# Reading a minibinder interface on a DUF2147 protein

The target is a DUF2147 domain-containing protein from a Saprospiraceae bacterium. The site is a set of strands and their adjoining loops, with a mix of hydrophobic, polar and charged side chains.

Target sequence: MRFHLLLCSCLLLQVALLQAQKHLEGPWEGVLIDQGREYKVELQLRKEGRRLTAQTYLYLSDTTVIAMEANGIWHDDRSLNLYENNWLPSEAGQAEPPLSRTYQLLYRRSFGDFFLEGWWQEQGKRYNDPQRRLGRIYLKPVLPTKA

Starting binder, 64 residues: MIEKVSETDNITVYKVNGRTVKVFGDAGKPFYFIMVYEPGSDLPQMESLEKSELDDLLKDLEAQ

Predicted structure:
């Protein structure tokens, strides 16, 4: 009797852990704030150990998209960083990026939902440069629709 | 006062005038990622930093 309850509890924990890992990897969508304006942003995230690879898609309009490749690190405190390192001109609807970004994100859970939220900054300027672009970013996972 | 409190392979922690500064680095990358915690707060300000700028940032925090 007690062993059957333990086995069921272990299986339920394993399913919950697998769902958490699935939510980290895969598509994310949300908003990026730049100089008080909100832009639609998408992030495709993959994880191999602590290494991250990603594609970022920033929508300047419905038809104008900046697509970048990014790399980064997942940390034990459930934070991650990404840095954009390649423009992806072969993606449909692409625009040339005026700048590359770094991201610092916290992987958070609230009321059963998962979020990535944090900051972005322009690469190539000093941290205290008053002309350096920076802002907030908020993402939620794109979950499969059951149909 | 800038005090190095701990150091691992990719995380170094400083204490600067009551602030905790976590510095995340990856070998071969030109950036650090920084978390700055004010005293009594568990919500950090997060930032990216060219590796050559770390000493300047720590000195700026010390002067505050």
């Amino acid at each position: 009797m007690r062993f059957h309850l333990l086995l069921c509890s272990c299986l339920l924990l394993q399913v919950a852990l697998l769902q958490a890992q699935k939510h980290l990897e895969g598509p994310w969508e949300g908003v990026l704030i730049d100089q008080g304006r909100e832009y639609k942003v998408e992030l495709q995230l993959r994880k191999e150990g602590r290494r991250l690879t990603a594609q970022t898609y920033l929508y300047l309009s419905d038809t104008t998209v900046i697509a970048m490749e990014a790399n980064g690190i997942w940390h034990d405190d459930r934070s991650l960083n990404l840095y954009e390192n390649n423009w992806l001109p072969s993606e449909a609807g692409q625009a040339e990026p005026p700048l590359s970004r770094t991201y610092q994100l916290l992987y958070r859970r609230s009321f059963g939902d998962f979020f990535l939220e944090g900051w972005w900054q322009e690469q190539g300027k000093r941290y205290n440069d008053p002309q350096r672009r920076l802002g907030r970013i908020y993402l939620k996972p794109v979950l499969p629709t059951k149909a | 006062m800038i005090e190095k409190v701990s150091e691992t392979d990719n995380i170094t922690v400083y204490k600067v005038n009551g602030r905790t500064v976590k510095v995340f680095g990856d070998a071969g990358k030109p950036f650090y990622f920084i978390m700055v915690y004010e005293p009594g707060s568990d919500l950090p300000q997060m930032e990216s930093l060219e590796k050559s700028e770390l000493d300047d940032l720590l000195k700026d925090l010390e002067a505050q």

All structures and binding effects here are computed, not measured. Each design makes one substitution in the template, meaning the best binder so far.

## Strand 5 and the target's sheet

The first design changes E to S at position 47, and the predicted result is a loss of binding relative to the starting template. Binder E47 lies against target Q121 and forms a salt bridge with R132. Serine is short and neutral, so losing that charge pair is a plausible cause, though the variant has no reliable pose to inspect.

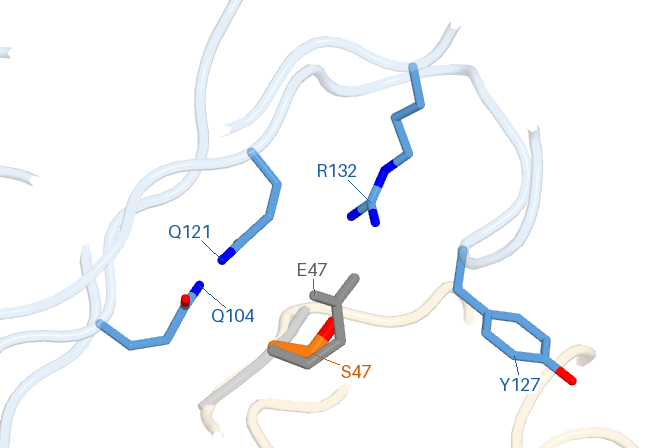
E to S at position 47, overlaid on the earlier pose, with the old side chain gray, the new one orange and target Q104, Q121, Y127 and R132 blue. These views use one predicted model apiece and draw its polar contacts as dashes; the description keeps to bonds found in a majority of the models.

With M to F at position 46, the modelled complex appears less stable than the template. The methionine rests on target Q104, L106 and W119. A rigid ring may not fit where a flexible chain does, but this binder's placement is too uncertain to tell.

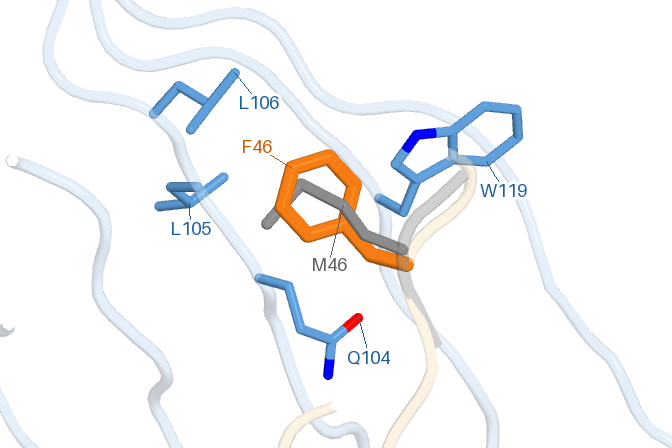
M to F at position 46, with target Q104, L105, L106 and W119.

## Strand 3 and the helix

F to R at position 24, on strand 3, produces much tighter predicted binding, and this design becomes the template. Phenylalanine leans on target H75 and D77. Arginine keeps the H75 contact and forms salt bridges with both D76 and D77, which probably outweighs having the target's positive R50 nearby.

Elsewhere, binder D42, L43 and P44 pick up contacts with target R108, E117 and W119, respectively, while binder S48 gives up several. The benefit may therefore be more than local.

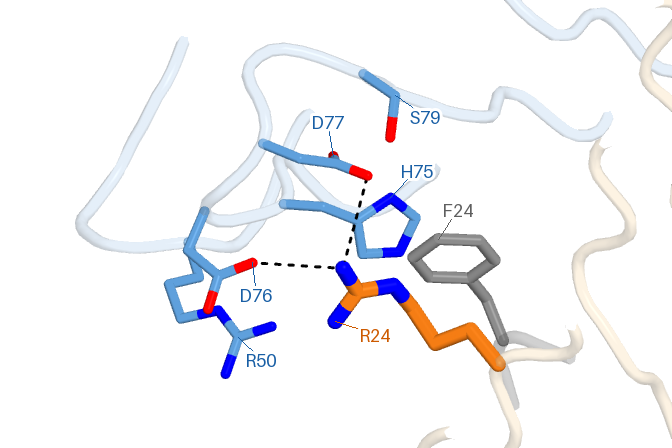
F to R at position 24, with target R50, H75, D76 and D77.

D to E at position 56, in the helix, yields a binder expected to grip about as firmly as the template, so it is not kept. Either acid pairs with target R126 and contacts Y127, and the longer glutamate also hydrogen bonds to N128. Binder S52 and E53 gain hydrogen bonds, but E53 loses its salt bridge to target R126, so the changes may cancel.

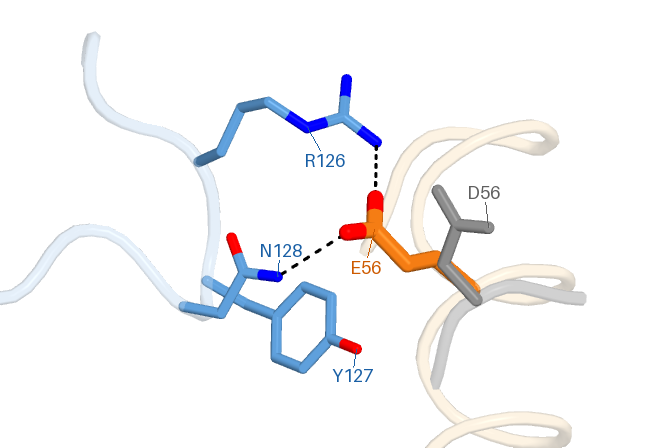
D to E at position 56, with target R126, Y127 and N128.

## Across the binder's sheet and the loop before strand 5

For F to L at position 33, the computed result is a large loss of binding. From strand 4, the ring spans target H75, S79, L80, N81 and Q104, whereas leucine reaches only H75 and Q104. Hydrophobic character alone seems insufficient where a broad, flat side chain can cover the surface. A new salt bridge from binder D26 to target R50 does not compensate.

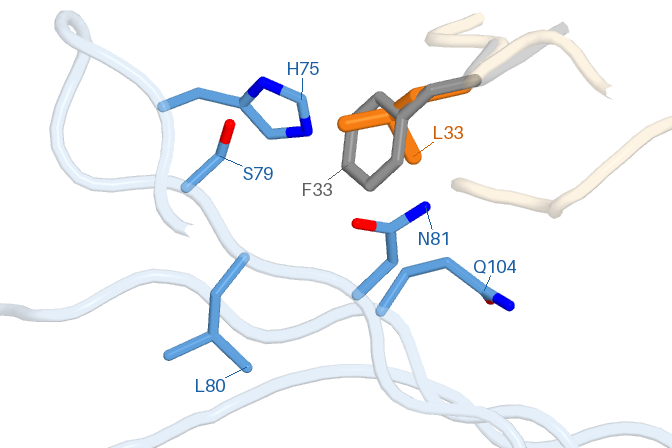
F to L at position 33, with target H75, S79, L80, N81 and Q104.

Carrying K to I at position 22, the complex is predicted to be less stable than the template. The lysine on strand 3 pairs with target D77, while isoleucine finds no lasting partner, which suggests again that this acidic loop suits positive charge. The contacts of binder F33 with target N81 and binder D42 with target R108 also disappear.

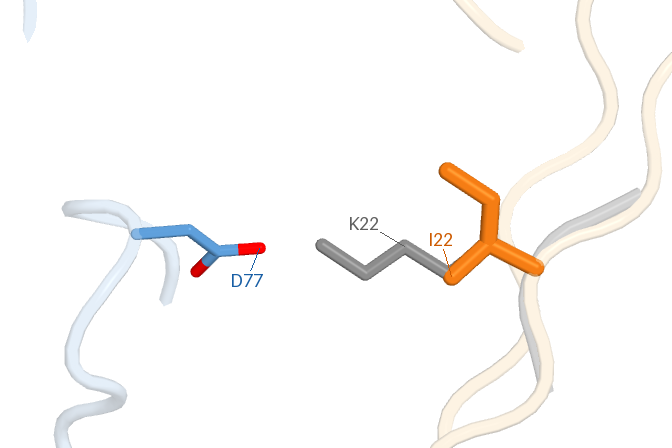
K to I at position 22, with target D77.

P to K at position 44 produces looser binding in the model. The loop proline sits against target L106 and makes a backbone hydrogen bond with W119, but lysine only grazes W119. Its binder neighbours change too: D42 loses target R108, and L43 moves from target E117 to L106. Proline's restricted backbone may help hold this loop in shape.

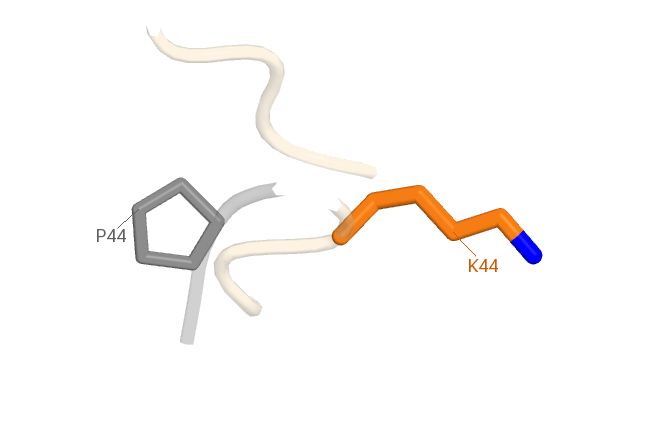
P to K at position 44, with the old binder overlaid on the new pose and no target residue near enough to draw.

M to V at position 46 yields a binder predicted to grip far less firmly. In the template, methionine contacts target Q104, L105, L106 and W119, with a backbone hydrogen bond to Q121. Valine generally suits strands but is probably too short to fill this space. The variant gives no dependable pose to confirm that.

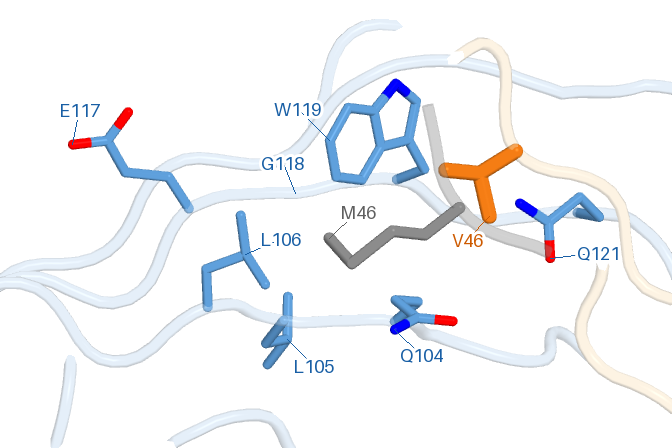
M to V at position 46, with target residues including Q104, L106, W119 and Q121.

Changing R to N at position 24 gives a predicted loss relative to the template. Asparagine still touches target H75 and removes the like-charge pairing with R50, but both salt bridges, to D76 and D77, are gone. Since phenylalanine and asparagine both contact H75 and both trail arginine, the advantage most likely comes from a long, positive side chain reaching those acids.

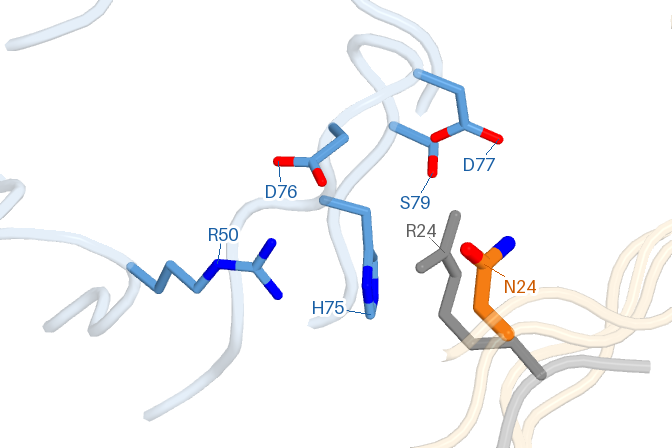
R to N at position 24, with target R50, H75, D76 and D77.

With L to D at position 43, the modelled complex appears more stable, and this design takes over as the template. Leucine lies against target E117, whereas aspartate forms a salt bridge with R136. It does so at the price of sitting near the negative E117, and binder D42 loses its salt bridge to target R108. On balance, an acid seems to suit this charged patch better than a hydrophobic group.

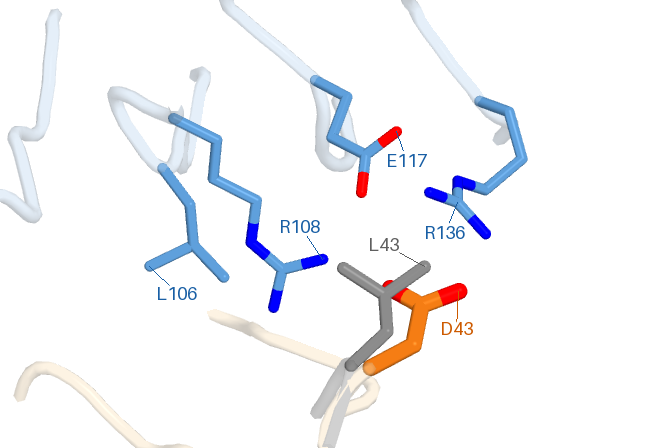
L to D at position 43, with target L106, R108, E117 and R136.

M to N at position 46 produces much looser predicted binding than the new template. Asparagine stays in touch with target Q104, W119 and Q121 and even adds a hydrogen bond to the Q104 backbone, but it no longer reaches L105 or L106. Binder F33 and S48 also lose contacts, with target N81 and Q104 respectively. The added polar bond apparently cannot replace methionine's nonpolar packing.

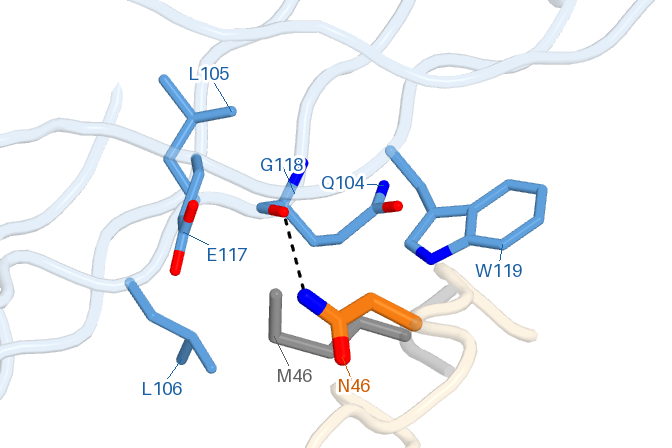
M to N at position 46, with target residues including Q104, L105, L106 and W119.

M to N at position 35, on strand 4, yields a binder expected to hold the target far less firmly. The direct contacts don't explain this, since methionine only brushes target D77, S79 and L106, and asparagine only brushes Q104. The binder does shift, however: its R24 loses target D76, and its F33 trades target H75 for T102. M35 may support the docking geometry despite making little contact itself.

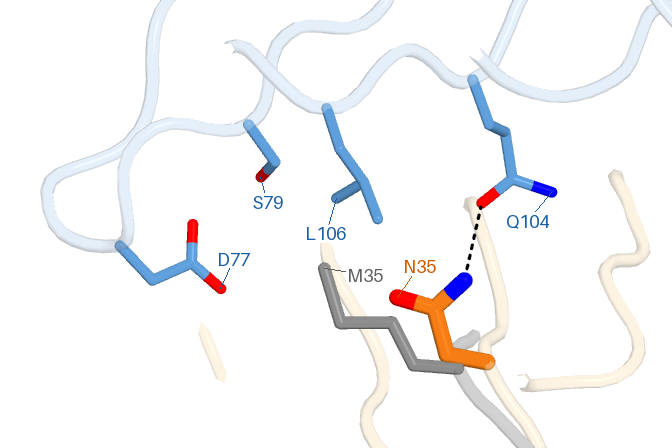
M to N at position 35, with target D77, S79, Q104 and L106.

## The binder's loops and helix

For F to M at position 31, the computed result is roughly parity with the template, which stays unchanged. This loop phenylalanine rests against target Y83, and methionine hardly reaches it. That packing therefore seems to contribute little.

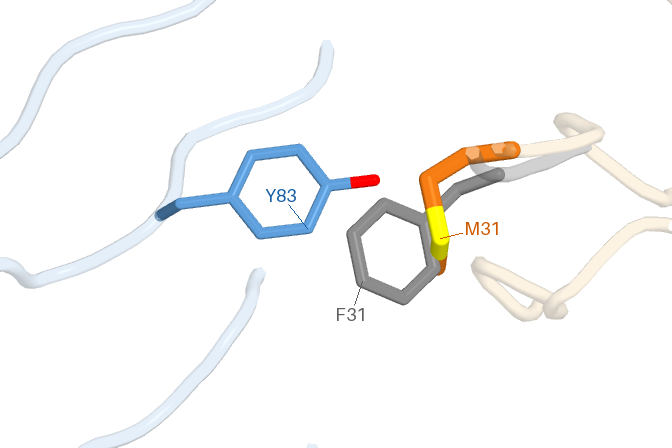
F to M at position 31, with target Y83.

Carrying D to E at position 56, now alongside binder D43, the complex appears more stable in the prediction and becomes the template. As before, glutamate keeps target R126 and Y127 and adds a hydrogen bond to N128. Binder S52 hydrogen bonds to target R126, and binder E53 swaps its R126 salt bridge for a hydrogen bond to the Y127 backbone.

This time binder A27 also gains a backbone hydrogen bond with target N81, while binder D60 loses its packing against target Y127. Glutamate's reach may help, but the local contacts are so similar that they don't explain why the substitution was neutral earlier.

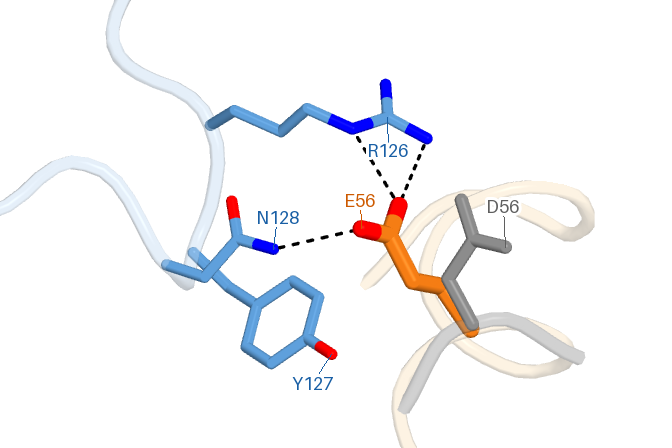
D to E at position 56, with target R126, Y127 and N128.

F to Y at position 31 produces about equivalent predicted binding, so phenylalanine stays. Both rings lie against target Y83, and the added hydroxyl finds no new partner. Together with the methionine result, this suggests a tolerant position.

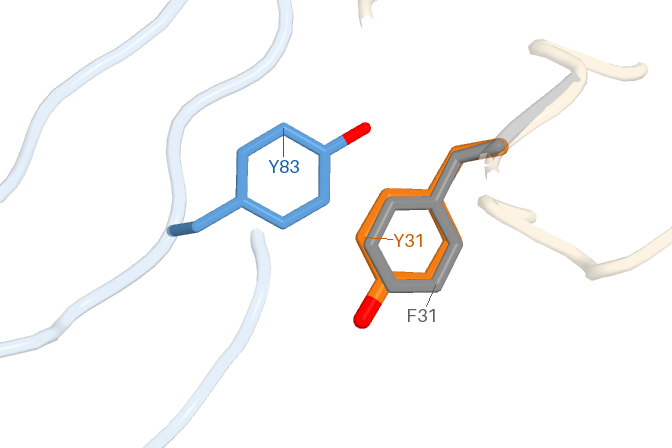
F to Y at position 31, with target Y83.

P to V at position 44 yields a binder modelled to grip less firmly than the template. Valine preserves both the packing against target L106 and the backbone hydrogen bond with W119. The losses lie elsewhere, as binder D26, A27 and Q45 let go of target R50, N81 and W119, respectively. As with lysine, the cost may come from removing proline's constraint on the loop.

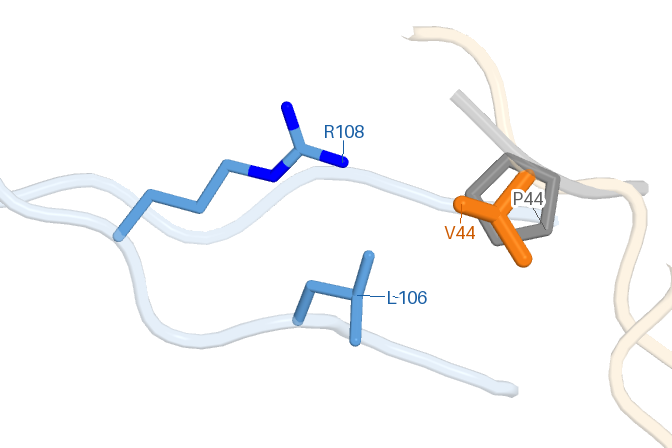
P to V at position 44, with target L106 and R108.

## The whole interface

The best design overall combines F to R at position 24, L to D at position 43 and D to E at position 56. It is predicted to bind far better than the starting binder, and its interface is modelled with confidence.

Final sequence: MIEKVSETDNITVYKVNGRTVKVRGDAGKPFYFIMVYEPGSDDPQMESLEKSELDELLKDLEAQ

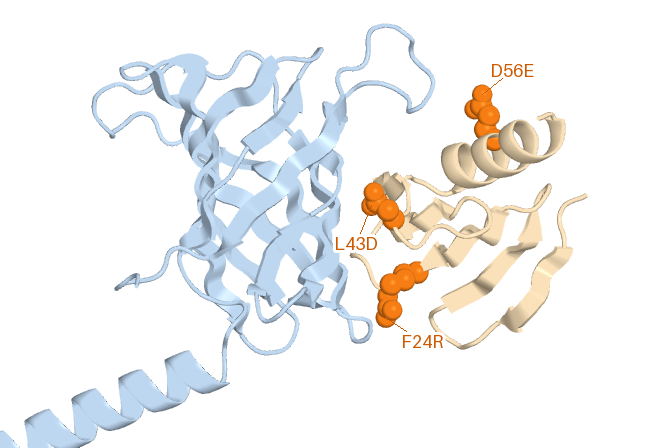
The final complex, with the target pale blue, the binder pale orange and the side chains that differ from the start as orange spheres.

## What this target wants from a binder

Against the target's strands, the predictions favor specific nonpolar shapes: a broad ring at binder position 33, a long, flexible methionine at 46 against target L106 and W119, and methionine at 35, possibly as indirect support. Proline is preferred at binder position 44, while 31 accepts phenylalanine, tyrosine or methionine.

Around that center, they favor complementary charges. Binder K22 and R24 meet the target's acidic D76 and D77 loop, and binder D43, E47 and E56 meet target R136, R132 and R126, respectively. Glutamate's edge over aspartate at 56 appears only in the template carrying D43.

The main things to avoid are smaller or polar replacements at binder positions 33, 35 and 46, where the largest predicted losses occur. The predictions also disfavor phenylalanine at 46, replacing the proline at 44, and removing the charge at 22, 24 or 47.